Design review of a minibinder against a bacterial carboxypeptidase regulatory-like domain

A methionine on a strand of the target, a bacterial carboxypeptidase regulatory-like domain-containing protein, lay beneath the helix of a 72-residue minibinder. Around it, the site offered aromatic side chains, a glutamate and a loop with two adjacent asparagines.

Target sequence: MSTLLQQAPFFLLLLLFWQSPALGLTLSGVVIDDEETVAGVEIMLTDASNNVVLDSLYTNRKGAFRFSVKPGIFNIGAFKDEYAVNWSRGVAVKDTDISIRIEFTPKAFAEDPLSVSDDCE

Starting binder sequence: SYFVFMAKGKDGNEYVLILNDDDDYDLYEVEKDGDDETLILITTIKAGNFKKFADLAREAYKLIEDYEKRKQ

All structures and outcomes were computed rather than measured, with the effect of each replacement inferred from the predicted interface.

At the start, binder helix residues F53, A54 and A57 covered that methionine, M44, and the backbone of the first two hydrogen-bonded to target E42. Farther along the helix, Y61 lay against target loop N50–V53, while the binder's first strand made backbone hydrogen bonds to target S49, N50, N51 and W87. Each step modified the parent sequence, meaning the best design up to that point.

Step 1. Together, S1→F, Y2→F and F53→W were predicted to weaken binding. The larger ring at helix position 53 reached additional target residues, including V85 and W87, but the binder's first strand lost hydrogen bonds to target W87 and S49. Tryptophan may have crowded the strand, though the two terminal replacements could also have contributed.

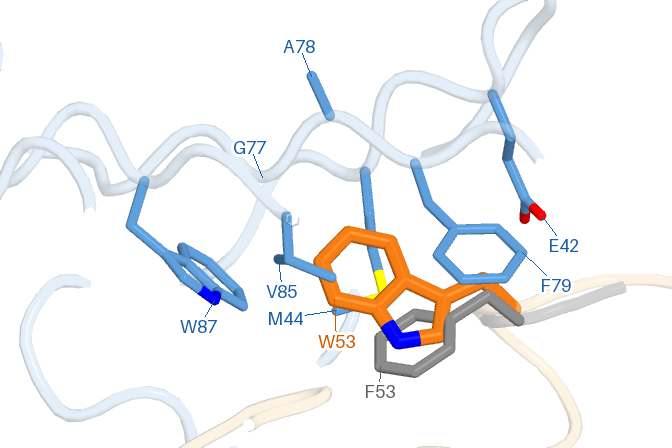
F53→W is shown with target E42, M44, F79, V85 and W87, the old side chain in gray, the new in orange and the target in blue. Dashes in these pictures mark polar contacts in a single prediction; some don't hold up in repeat predictions, and the text doesn't count them.

Step 2. The pair V4→Y and K52→N was predicted to be neutral, and the parent sequence stayed. On the first strand, Y4 added contact with target V85, while loop residue 52 traded its hydrogen bond to target S56 for contact with E42. Binder K8 lost its backbone pairing with target S49, so gains and losses may have cancelled.

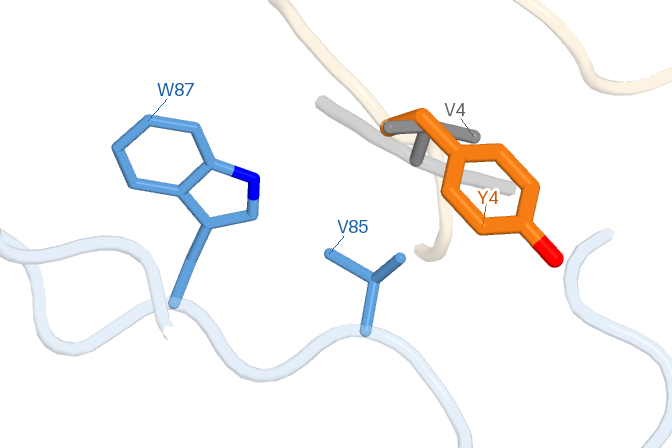
V4→Y is shown beside target V85 and W87.

Step 3. With A54→T and Y61→D, the binder was predicted to bind far more weakly. No reliable complex emerged. Branched threonine may have fitted poorly against target M44, and aspartate lacked the ring that had covered the target's N50–V53 loop, but these effects were not separated.

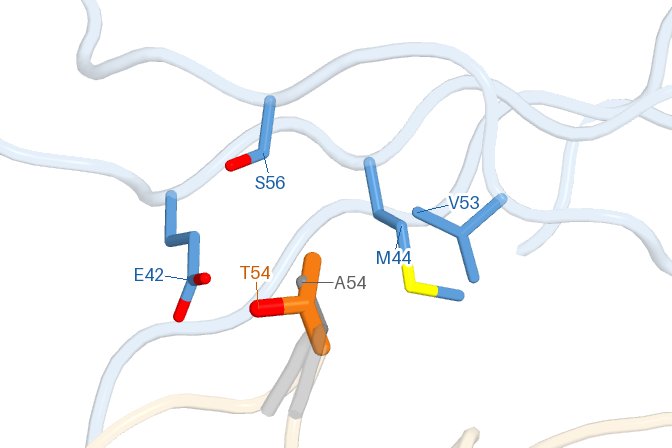
A54→T appears with target E42, M44, V53 and S56.

Step 4. A7→V and G9→N were predicted to tighten binding, and both entered the parent sequence. On the first strand, valine reached target N51 as well as N50, plausibly through its added bulk, whereas N9 only grazed target N51. Binder F5 also gained contact with target N50, and binder K52 with target Y58.

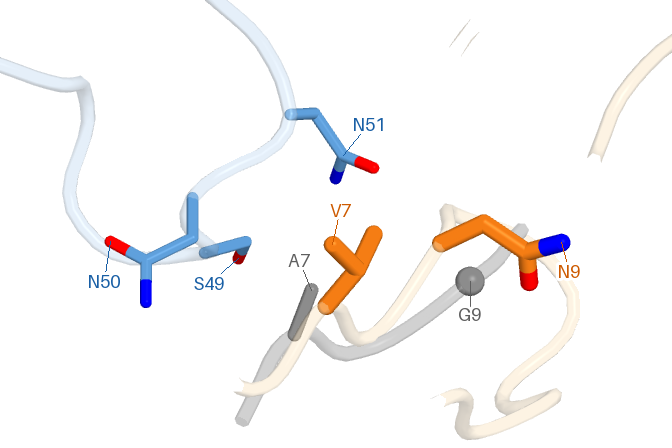
A7→V and G9→N are drawn with target S49, N50 and N51.

Step 5. The helix replacements A57→D, R58→F and Y61→W were predicted to be severely damaging. The binder could not be placed with confidence. A charge facing nonpolar target M44 was one possible cause, and bulkier rings beside target V53 were another.

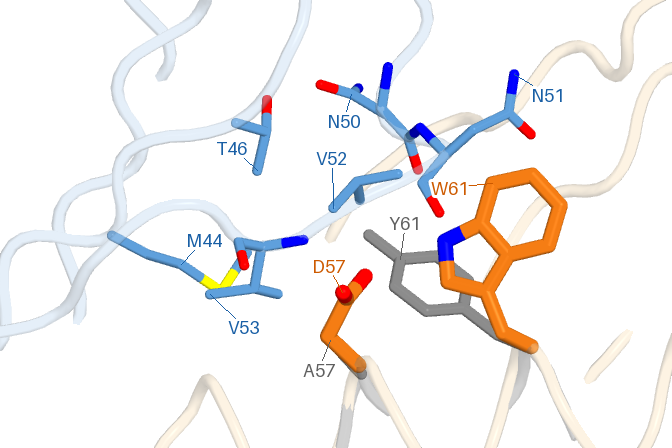
Y61→W and A57→D are overlaid on the earlier pose, with target M44, T46 and N50–V53.

Step 6. Alone, K52→R was predicted to be deleterious. Lysine in this binder loop had rested against target Y58, whereas arginine only brushed target E42, S56 and Y58. Keeping the positive charge was apparently not enough to keep the fit.

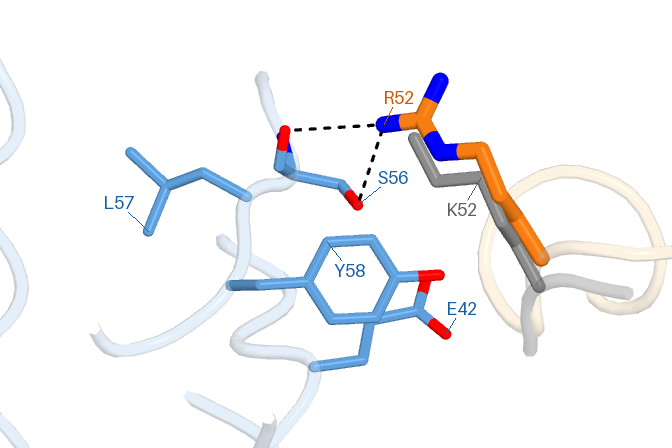
K52→R is shown with target E42, S56, L57 and Y58.

Step 7. Much weaker binding was predicted for L39→F, K52→W and A57→Y. Each ring found extra target contacts: F39, on the fourth strand, with L114, W52 with E42, S56 and L57, and Y57 with N50 and V53. However, the binder shifted, and its first strand lost hydrogen bonds to target S49 and N50. The added packing seemed to come at the strand's expense.

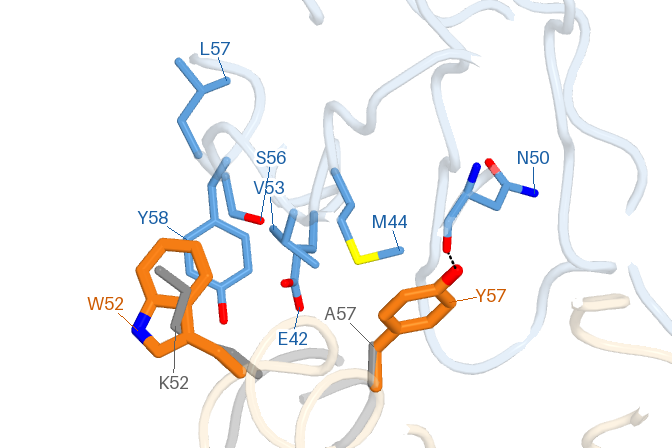
K52→W and A57→Y appear with target E42, M44, N50, V53 and S56–Y58.

Step 8. F53→L, by itself, was predicted to be strongly deleterious. Phenylalanine had packed against target M44 and F79, and with leucine no dependable arrangement was found. Because leucine is also hydrophobic, this patch probably needed the reach or flat face of the ring.

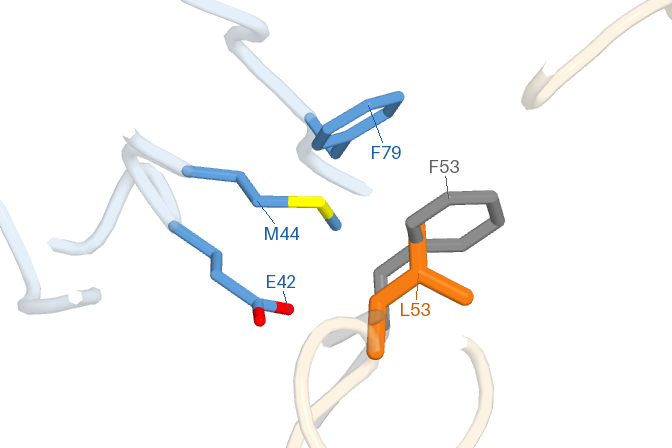
F53→L is drawn beside target E42, M44 and F79.

Step 9. Combining M6→R with K52→Y was predicted to weaken binding greatly. Binder M6 had bonded to target N50 through its backbone, which arginine could in principle also do, and K52 had touched target Y58. The variant's placement was uncertain, and the contacts did not explain the loss.

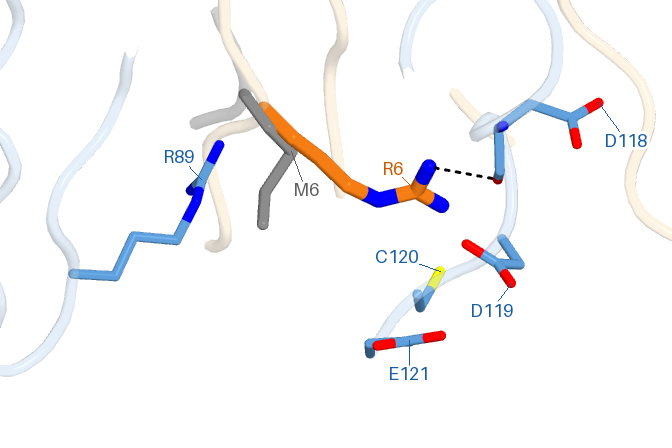
M6→R is shown with target R89 and D118–E121.

Step 10. L39→S, K51→L and A54→Q were predicted to be highly damaging. No trustworthy complex resulted. Glutamine may have been too large where alanine had met target E42 and M44, although serine also removed the leucine that had touched target C120. Binder loop residue K51 had made little contact.

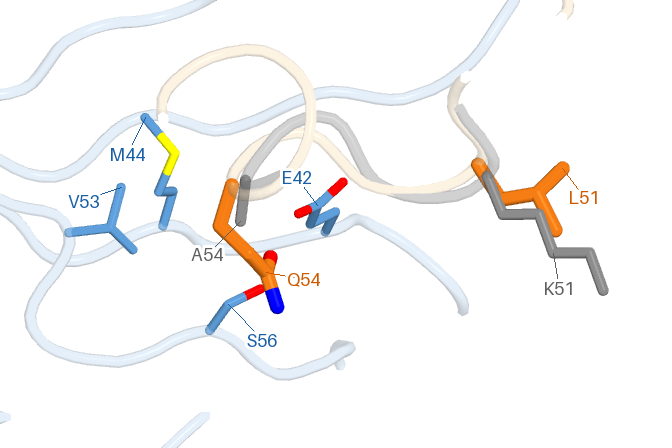
A54→Q and K51→L are overlaid on the earlier pose, with target E42, M44, V53 and S56.

Step 11. With Y61→E alone, the binder was predicted to bind more weakly. Tyrosine had covered target N50–V53 and hydrogen-bonded to the N50 backbone, while glutamate only skimmed that loop. The binder moved, and its first strand lost hydrogen bonds to target W87 and N50.

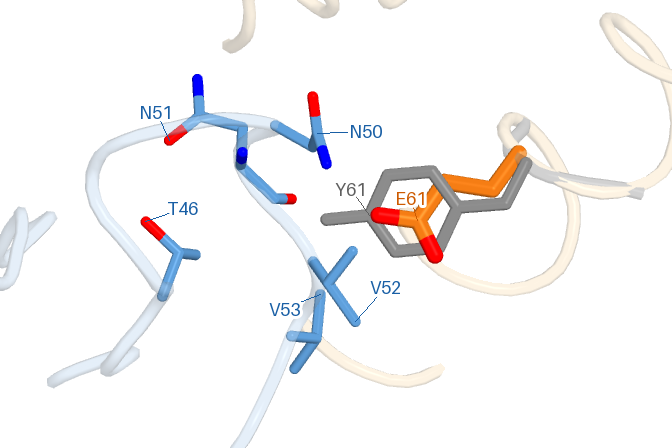
Y61→E appears with target T46 and N50–V53.

Step 12. F5→Y, K52→R and Y61→E were predicted to be beneficial, and all three joined the parent sequence. Y5 kept the ring contacts with target M44 and W87 and added a hydrogen bond to the target N51 backbone. The binder shifted along the target loop, its M6 now bonding to N51 instead of N50 and its K8 to N50 instead of S49. R52 engaged target S56 and Y58, and E61 bonded to the backbone of target V53. Since those two replacements had each been unfavorable alone, the tyrosine hydroxyl may have supported a new alignment that suited them, though F5→Y was never tried separately.

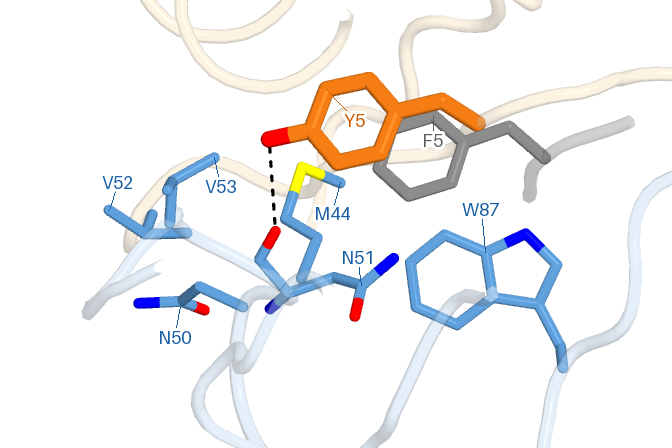
F5→Y is drawn with target M44, N50–V53 and W87.

Step 13. Weaker binding was predicted for F3→E with R52→K. Lysine stayed against target Y58 but lacked arginine's hydrogen bond to target S56. Binder position 3 had no lasting contact in either form, so the missing bond was a plausible cause, although the new negative charge could also have mattered.

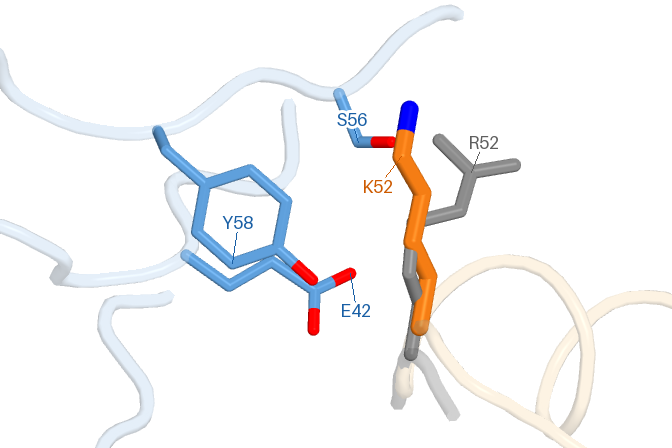
R52→K is shown beside target E42, S56 and Y58.

Step 14. Y5→I with R52→K was predicted to be very damaging. This time lysine retained both the target S56 bond and the Y58 contact. Isoleucine still touched target N51 and W87 but lost M44 and the hydrogen bond to N51, which pointed to binder position 5 as the likelier cause.

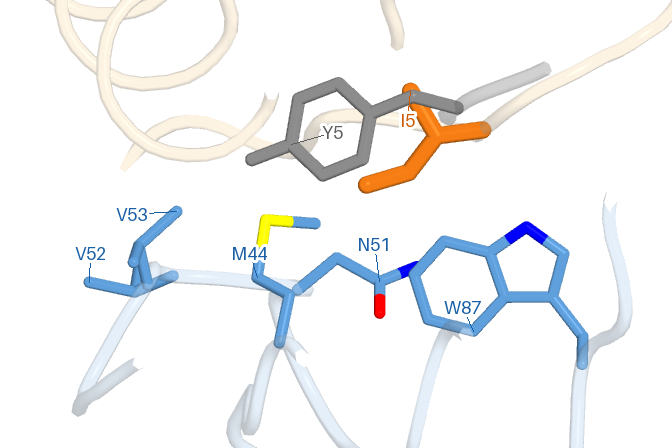
Y5→I appears with target M44, N51–V53 and W87.

Step 15. The reversion N9→G was predicted to be advantageous and was carried forward. Asparagine had scarcely reached target N50, and glycine made no persistent contact, but neighboring binder K8 now packed against N50. Removing the side chain may have let the strand settle more closely.

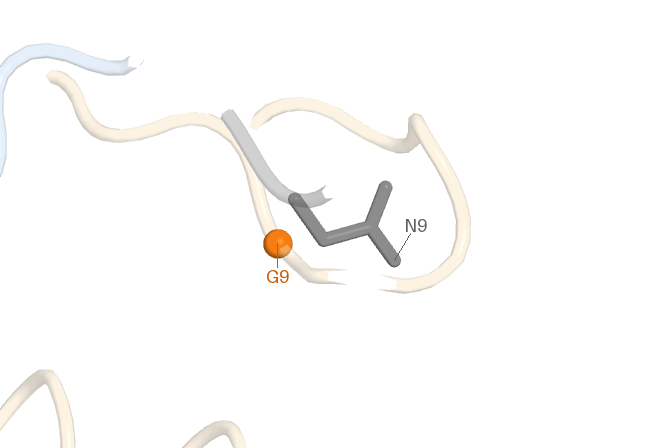
N9→G is shown with no target residue near enough to draw.

Step 16. A variant carrying K8→R, A54→L and A57→E was predicted to bind far more weakly. It had no well-defined position on the target. Both alanines had faced target M44, so bulk or charge there was again suspect, although strand residue K8, which had touched target N50, also changed.

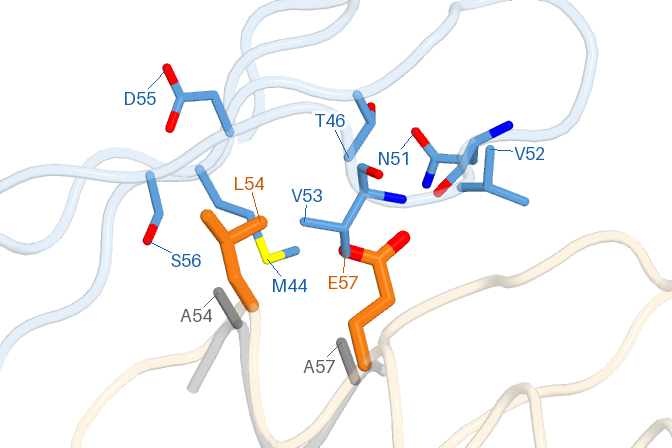
A54→L and A57→E are overlaid on the earlier pose, with target M44, T46, N51–V53, D55 and S56.

Step 17. M6→S was predicted to be tolerated, with no clear gain, so the parent sequence was retained. Serine preserved the hydrogen bond to target N51, consistent with this strand position working through its backbone.

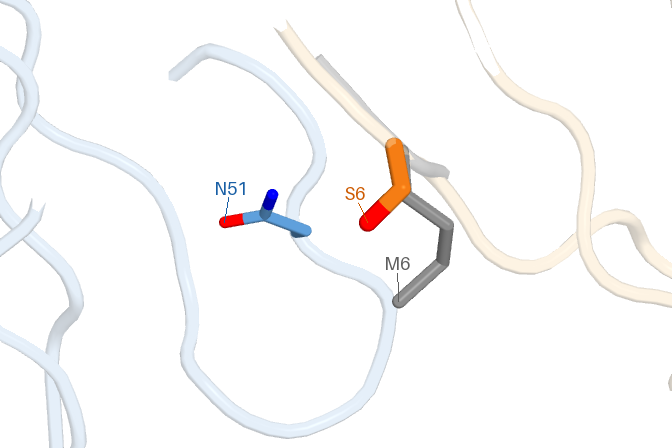
M6→S is drawn beside target N51.

The best design came from step 15 and differed from the start by F5→Y, A7→V, K52→R and Y61→E. It was predicted to bind far more tightly than the starting binder, with a confidently modelled interface.

Final binder sequence: SYFVYMVKGKDGNEYVLILNDDDDYDLYEVEKDGDDETLILITTIKAGNFKRFADLAREAEKLIEDYEKRKQ

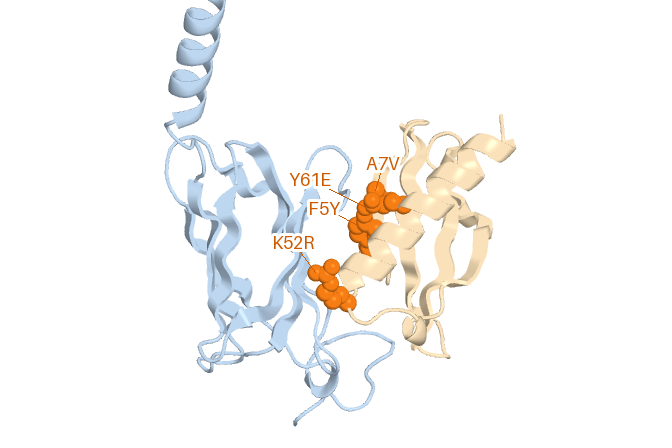
The final complex is shown with the target in pale blue, the binder in pale orange and the side chains that differ from the start as orange spheres.

Overall, the predictions favored a binder that held this site with both a strand and a helix. On the strand, positions 4, 6 and 8 supplied backbone hydrogen bonds to target W87, N51 and N50. The preferred side chains were tyrosine at 5, spanning target M44 and W87 while bonding to N51, valine at 7 against target V52, and glycine at 9. On the helix, the predictions favored phenylalanine at 53 against target M44 and F79, with alanines at 54 and 57 over M44. Arginine at 52 and glutamate at 61 were favored only together with Y5. With F5, lysine and tyrosine fared better there.

The predictions argued against leucine at binder position 53 and against extra bulk that cost the strand its hydrogen bonds. Every variant with a larger residue at 54 or 57 was predicted to bind far more weakly, although each carried other replacements too.